# Tuning an antibody Fv against a bacterial pathogenicity locus protein

The antibody covers one face of a short, highly charged helix on a bacterial pathogenicity locus protein, along with the following loop and the start of the next helix. The target sequence may represent a single domain.

Target: MPFSKEEKEALIELKGVGPTVIKRFEEIGIHSLEELKQYNAEDIAETVASMLNTTCWKNSPQAKSAINAAISLAKK

Starting Fv: VH: QVQLVQSGAEVKKPGASVKVSCKASGYTFIDFDIHWVRQAPGQGLEWMGRIEPDDGDTKYAPRLQDRVTMTRDTSTSTVYMELSSLRSEDTAVYYCARSRNDLLGYWGQGTTVTVSS VL: DVVMTQSPLSLPVTLGQPASISCKSSQSLLTSDGFDALNWFQQRPGQSPRRLIYWVDDQSSGVPDRFSGSGSGTDFTLKISRVEAEDVGVYYCMQSLQFPLTFGQGTRLEIK

Numbering is sequential along each chain rather than by an antibody scheme. The light chain meets target K5, K8, E9, G18 and P19, the heavy chain meets E13, L14 and K15, and both reach I12. All structures and binding outcomes here are computed predictions, with no experimental data behind them. Each variant is compared with the parent sequence, the best design up to that point.

## 1. Light-chain Q59Y and S61H

In CDR-L2, Q59 hydrogen-bonds to target K5, and S61 to target E9. The double variant is predicted to perform on par with the parent sequence, which stays.

Y59 rests against target K5, while H61 keeps the backbone bond to E9 but turns its side chain to target E6. The exchanged contacts seem to balance.

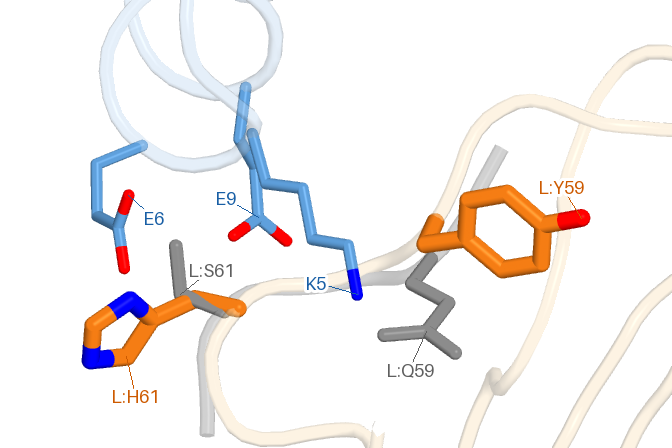
Light-chain Q59Y and S61H near target K5, E6 and E9, with old side chains gray, new ones orange and target residues blue. In every panel, a dashed line is a polar contact in that particular model; the text follows the consensus of the predictions, so the two can differ.

## 2. Light-chain T31S

T31, in CDR-L1, has no steady contact with the target. With serine here, predicted engagement is enhanced, and T31S joins the parent sequence.

S31 makes no lasting contact either, so the contacts do not explain the gain.

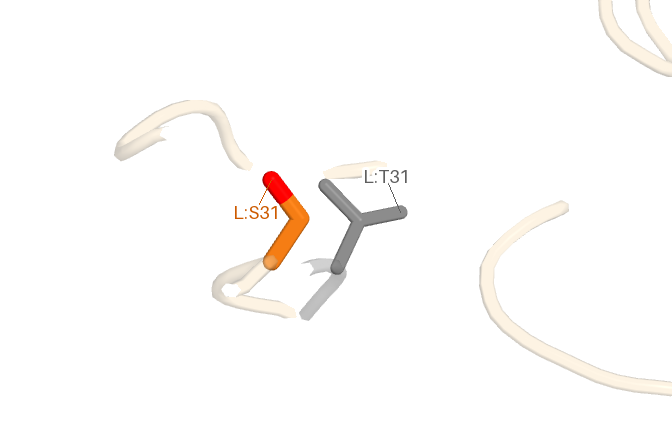
Light-chain T31S, with no target residue close enough to draw.

## 3. Heavy-chain N101R

N101, in CDR-H3, hydrogen-bonds to the backbone of target I12. N101R is expected to match the parent sequence as a binder and is not adopted.

The longer arginine bonds to the backbone of target V17 instead and lies against G18, which light-chain W55 stops touching. This looks like an even trade.

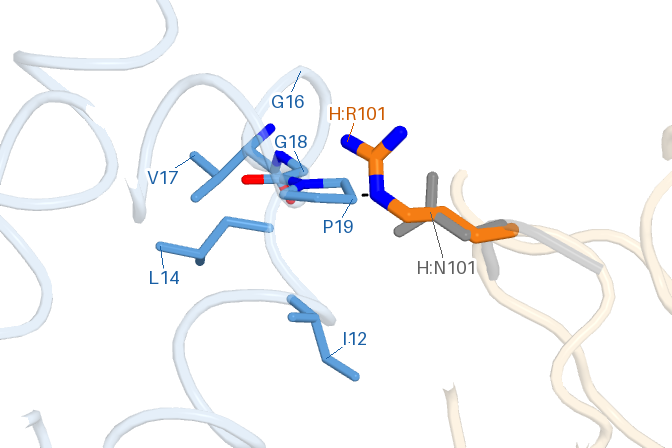
Heavy-chain N101R beside target I12, V17 and G18.

## 4. Heavy-chain F32Y

The CDR-H1 ring of F32 sits against target E13. F32Y severely compromises predicted affinity and is dropped.

Y32 still touches E13. Heavy-chain L103 gains contact with target I12, and light-chain S60 with E9, so the contacts do not explain the loss. The added hydroxyl may be hard to accommodate.

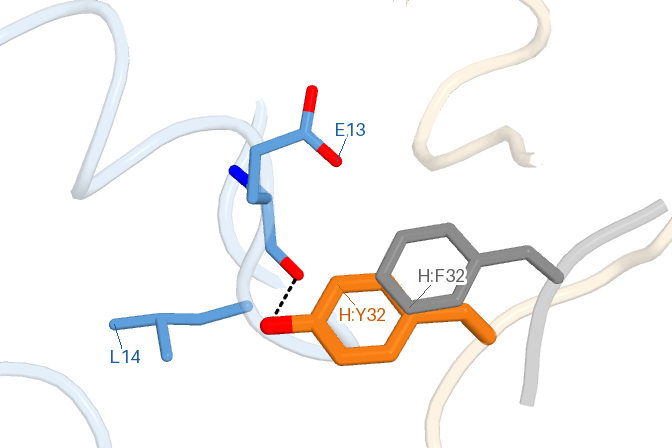
Heavy-chain F32Y beside target E13 and L14.

## 5. Heavy-chain R100T

R100, in CDR-H3, bonds to the backbone of target E13 and lies along E13 and K15. The prediction for R100T is a worse binder, so arginine stays.

Threonine keeps these contacts and adds target L14, while light-chain R51 and S60 gain polar links to target E13 and E9, respectively. The cost may lie in removing a long, positive side chain near acidic E13.

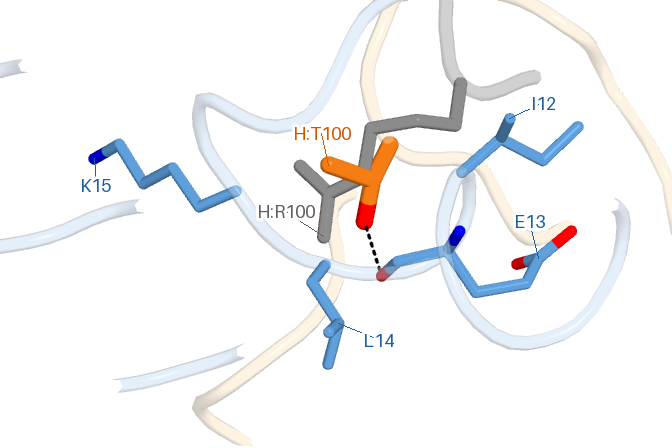
Heavy-chain R100T beside target I12, E13, L14 and K15.

## 6. Heavy-chain R98S

R98, at the base of CDR-H3, forms a salt bridge with target E13. With R98S the modelled grip loosens sharply, and the parent sequence stands.

Serine makes no steady contact, the bond between heavy-chain R100 and E13 rearranges, and light-chain D65 loses its salt bridge to target K5. Losing the charge partner of E13 is the likeliest cause.

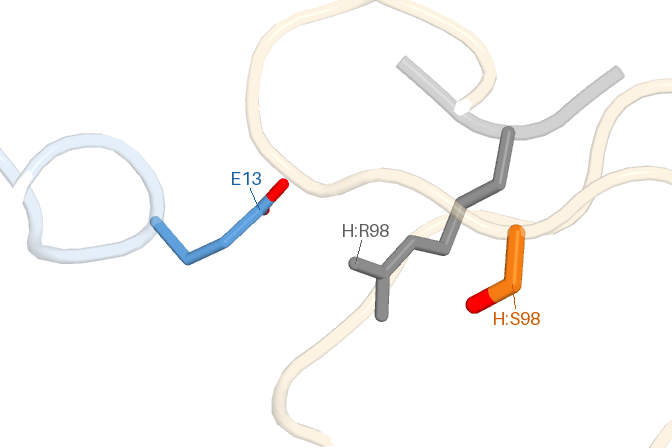
Heavy-chain R98S beside target E13.

## 7. Heavy-chain R100L and N101Y, light-chain Y54Q

R100 and N101 bond to the target backbone at E13 and I12, and framework Y54 leans on I12. This variant is predicted to perform far worse than the parent sequence and is discarded.

No reliable pose emerges. Replacing polar CDR-H3 side chains while removing a ring from beside I12 plausibly undermines the site, but no single mutation can be blamed.

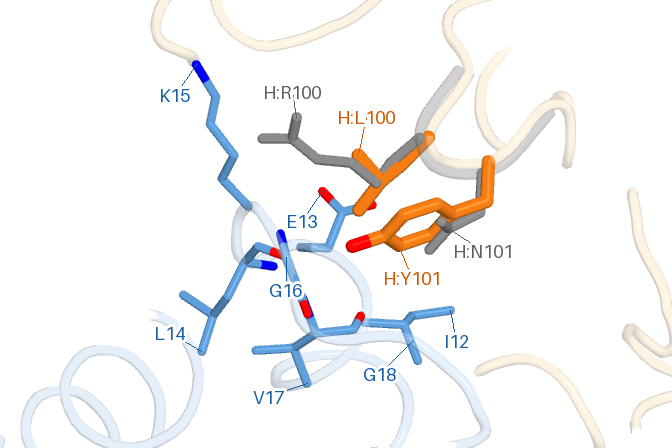
Heavy-chain R100L and N101Y, laid onto the parent's pose near target I12 through G18.

## 8. Heavy-chain N101D, light-chain D33N and Y54L

N101 and Y54 both engage target I12, while D33 in CDR-L1 grazes target T20. With these mutations, predicted engagement is greatly impaired, and none is kept.

The complex cannot be placed with confidence. Aspartate cannot donate a side-chain hydrogen bond as asparagine does, and leucine lacks tyrosine's broad face, so either change could contribute.

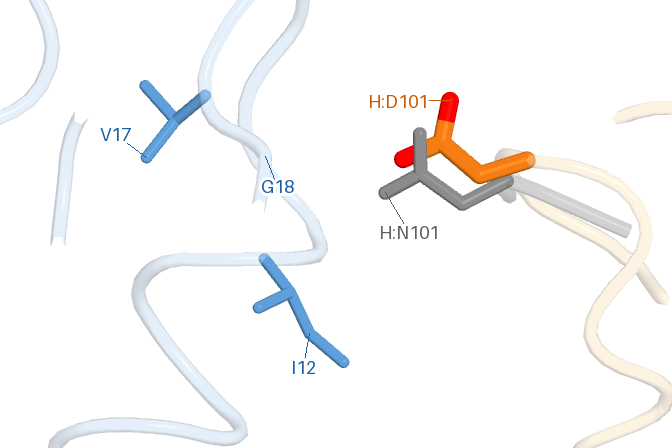
Heavy-chain N101D, laid onto the parent's pose near target I12, V17 and G18.

## 9. Heavy-chain G105P, light-chain D33E and F35V

G105 in CDR-H3 has no steady contact, D33 only brushes target T20, and F35 in CDR-L1 covers target P19. The variant is expected to outperform the parent sequence, and all three mutations carry forward.

E33, a methylene longer than aspartate, reaches P19 and hydrogen-bonds to the backbone and side chain of T20. A carboxylate generally suits the exposed amides at a helix start. V35 still meets P19, though light-chain W55 loses target G18. P105 skims target E13 and may stiffen its loop. Their separate contributions are unknown.

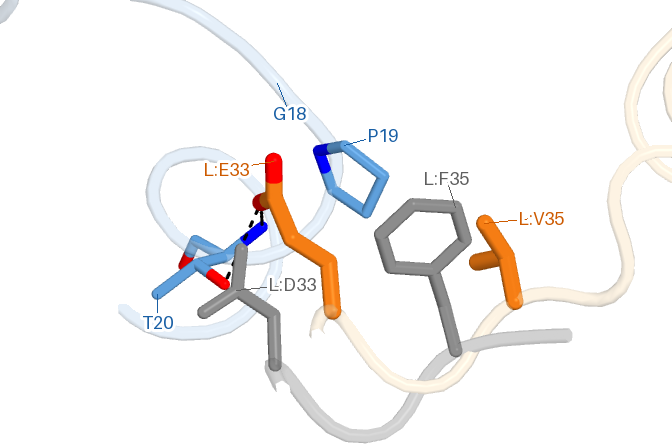
Light-chain D33E and F35V beside target G18, P19 and T20.

## 10. Light-chain S60Q

S60, in CDR-L2, lightly touches target K5 and E9. S60Q compromises computed affinity and is set aside.

Glutamine bonds to E9 and presses against it, and some contacts form elsewhere. However, light-chain R51 loses its salt bridge to E9, and light-chain V63 its backbone bond to K5. The larger residue may displace better interactions than it adds.

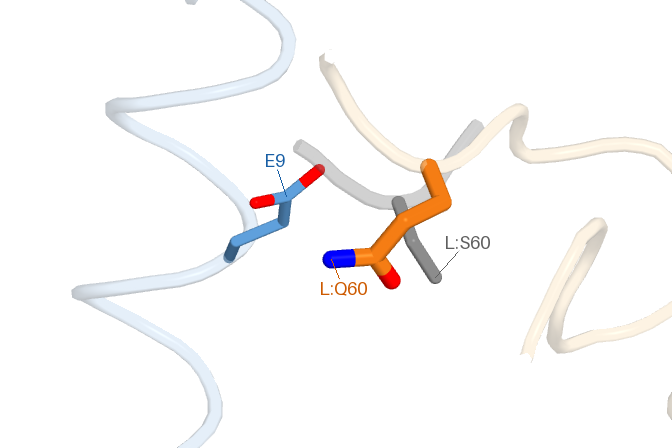
Light-chain S60Q beside target E9.

## 11. Heavy-chain R100L and light-chain W55A

R100 runs along target E13, L14 and K15, and W55 in CDR-L2 spans target K8, I12 and P19. The pair gives a much worse predicted binder and is rejected.

There is no dependable pose to inspect. Removing both the arginine and the broad indole probably strips support from either side of I12.

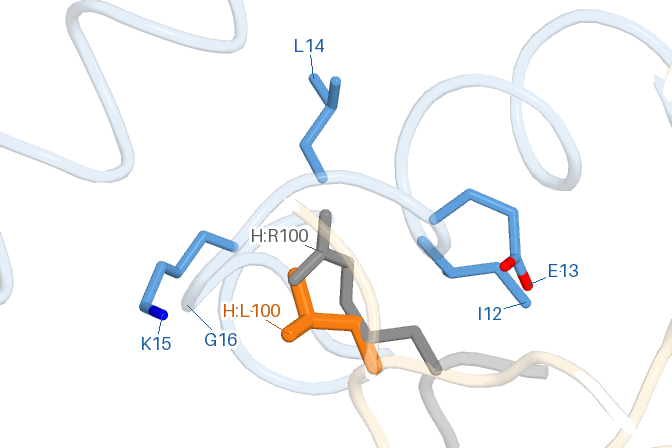
Heavy-chain R100L near target I12 through G16.

## 12. Light-chain Y54W

Y54 rests on target I12. With tryptophan, the modelled grip loosens greatly, so tyrosine remains.

W54 touches target K8 and E9 as well as I12, so lost contact is not the explanation. The bulkier ring may fit poorly among these charged side chains.

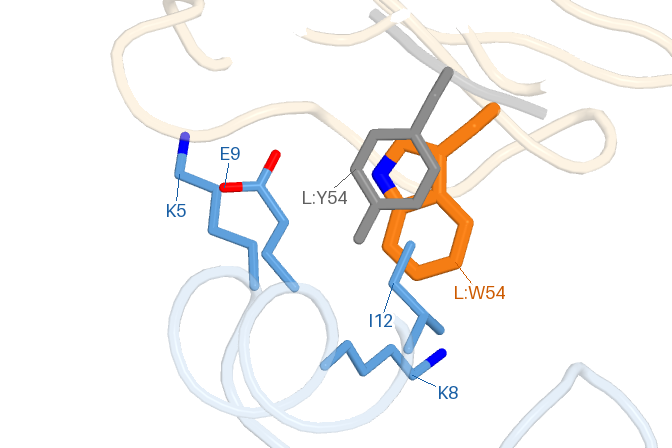
Light-chain Y54W beside target K5, K8, E9 and I12.

## 13. Heavy-chain R100Y and light-chain W55M

R100 holds the target from E13 to K15, while W55 covers target K8, I12 and P19. This variant is predicted to perform far worse than the parent sequence and goes no further.

Y100 bonds to E13 through its own backbone and retains L14 and K15. M55 misses K8, and light-chain Y54 loses I12. New contacts from heavy-chain S99, L103 and P105 apparently cannot offset the lost charge and light-chain aromatic packing.

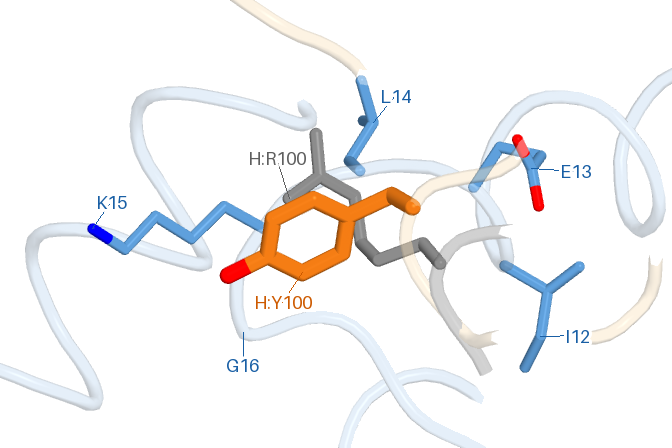
Heavy-chain R100Y near target I12 through G16.

## 14. Heavy-chain R100D

This mutation reverses the charge of the residue lying along target E13, L14 and K15. Predicted engagement is strongly impaired, and R100 is retained.

D100 puts a negative charge close to E13 and loses the backbone bond, along with L14 and K15. The salt bridge from light-chain D65 to target K5 also disappears. Repulsion would explain why aspartate costs more than neutral threonine.

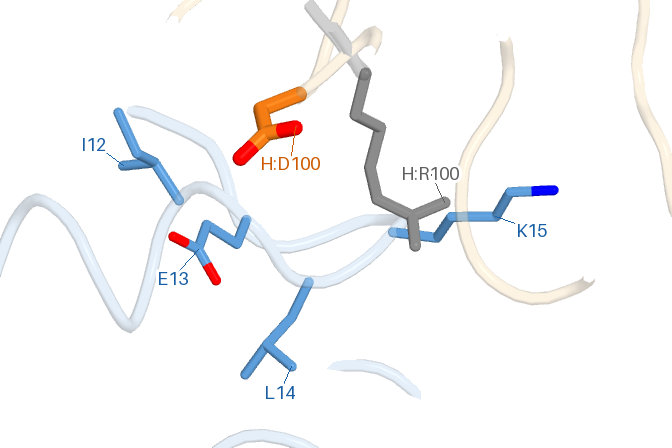
Heavy-chain R100D beside target I12, E13, L14 and K15.

## 15. Heavy-chain N101R and light-chain D57S

N101 bonds to the backbone of target I12, and D57 in CDR-L2 makes no steady contact. The pair is expected to outperform the parent sequence, and both mutations are kept.

R101 bonds to the target backbone at both I12 and V17, while S57 still has no steady contact. N101R alone is neutral in variant 3, so the gain may come from D57S, the pairing or the changed parent sequence.

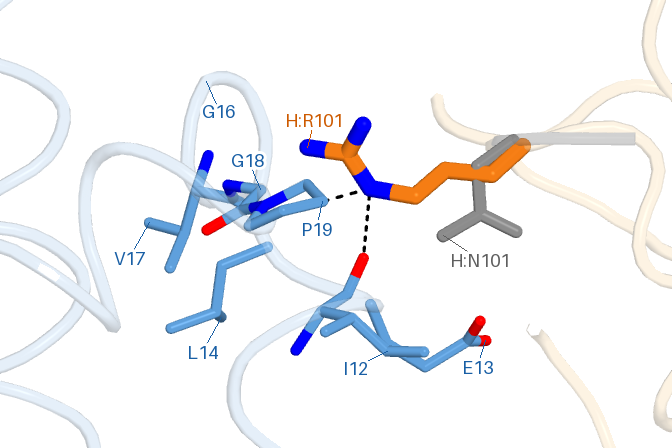
Heavy-chain N101R beside target I12, V17 and G18.

## The resulting design

Variant 15 is the best overall, with a confidently modelled interface and far better predicted binding than the start. It carries heavy-chain N101R and G105P, and light-chain T31S, D33E, F35V and D57S.

Final Fv: VH: QVQLVQSGAEVKKPGASVKVSCKASGYTFIDFDIHWVRQAPGQGLEWMGRIEPDDGDTKYAPRLQDRVTMTRDTSTSTVYMELSSLRSEDTAVYYCARSRRDLLPYWGQGTTVTVSS VL: DVVMTQSPLSLPVTLGQPASISCKSSQSLLSSEGVDALNWFQQRPGQSPRRLIYWVSDQSSGVPDRFSGSGSGTDFTLKISRVEAEDVGVYYCMQSLQFPLTFGQGTRLEIK

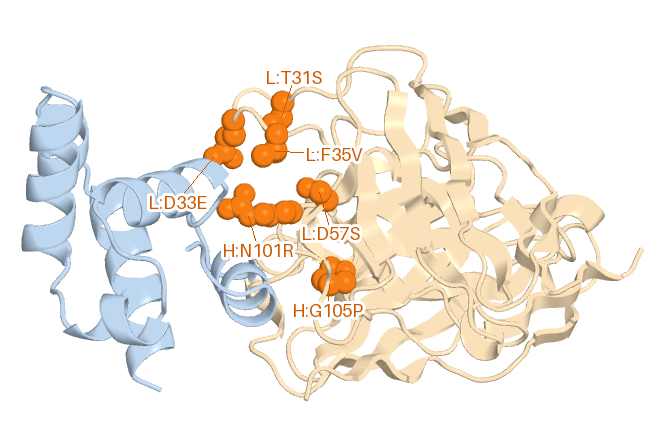
The final complex, with the target pale blue, the binder pale orange and side chains that differ from the start as orange spheres.

## What the target wants

The predictions favor positive charge around target E13, with heavy-chain R98 as its salt-bridge partner, R100 alongside and F32 left as phenylalanine. Along the helix, they favor complementary charges, pairing light-chain R51, D58 and D65 with target E9, K8 and K5, respectively.

Over target I12, they favor light-chain Y54 and W55, although W55 is changed only in combination. Long polar side chains appear to suit the exposed backbone, with heavy-chain R101 at target I12 and V17, and light-chain E33 at T20. Both come with gains only alongside other mutations. Valine at light-chain 35 seems sufficient against target P19.

The predictions disfavor removing the arginines near E13, placing an acid there, or enlarging heavy-chain F32 or light-chain Y54 or S60, even when the larger residue brings extra contacts.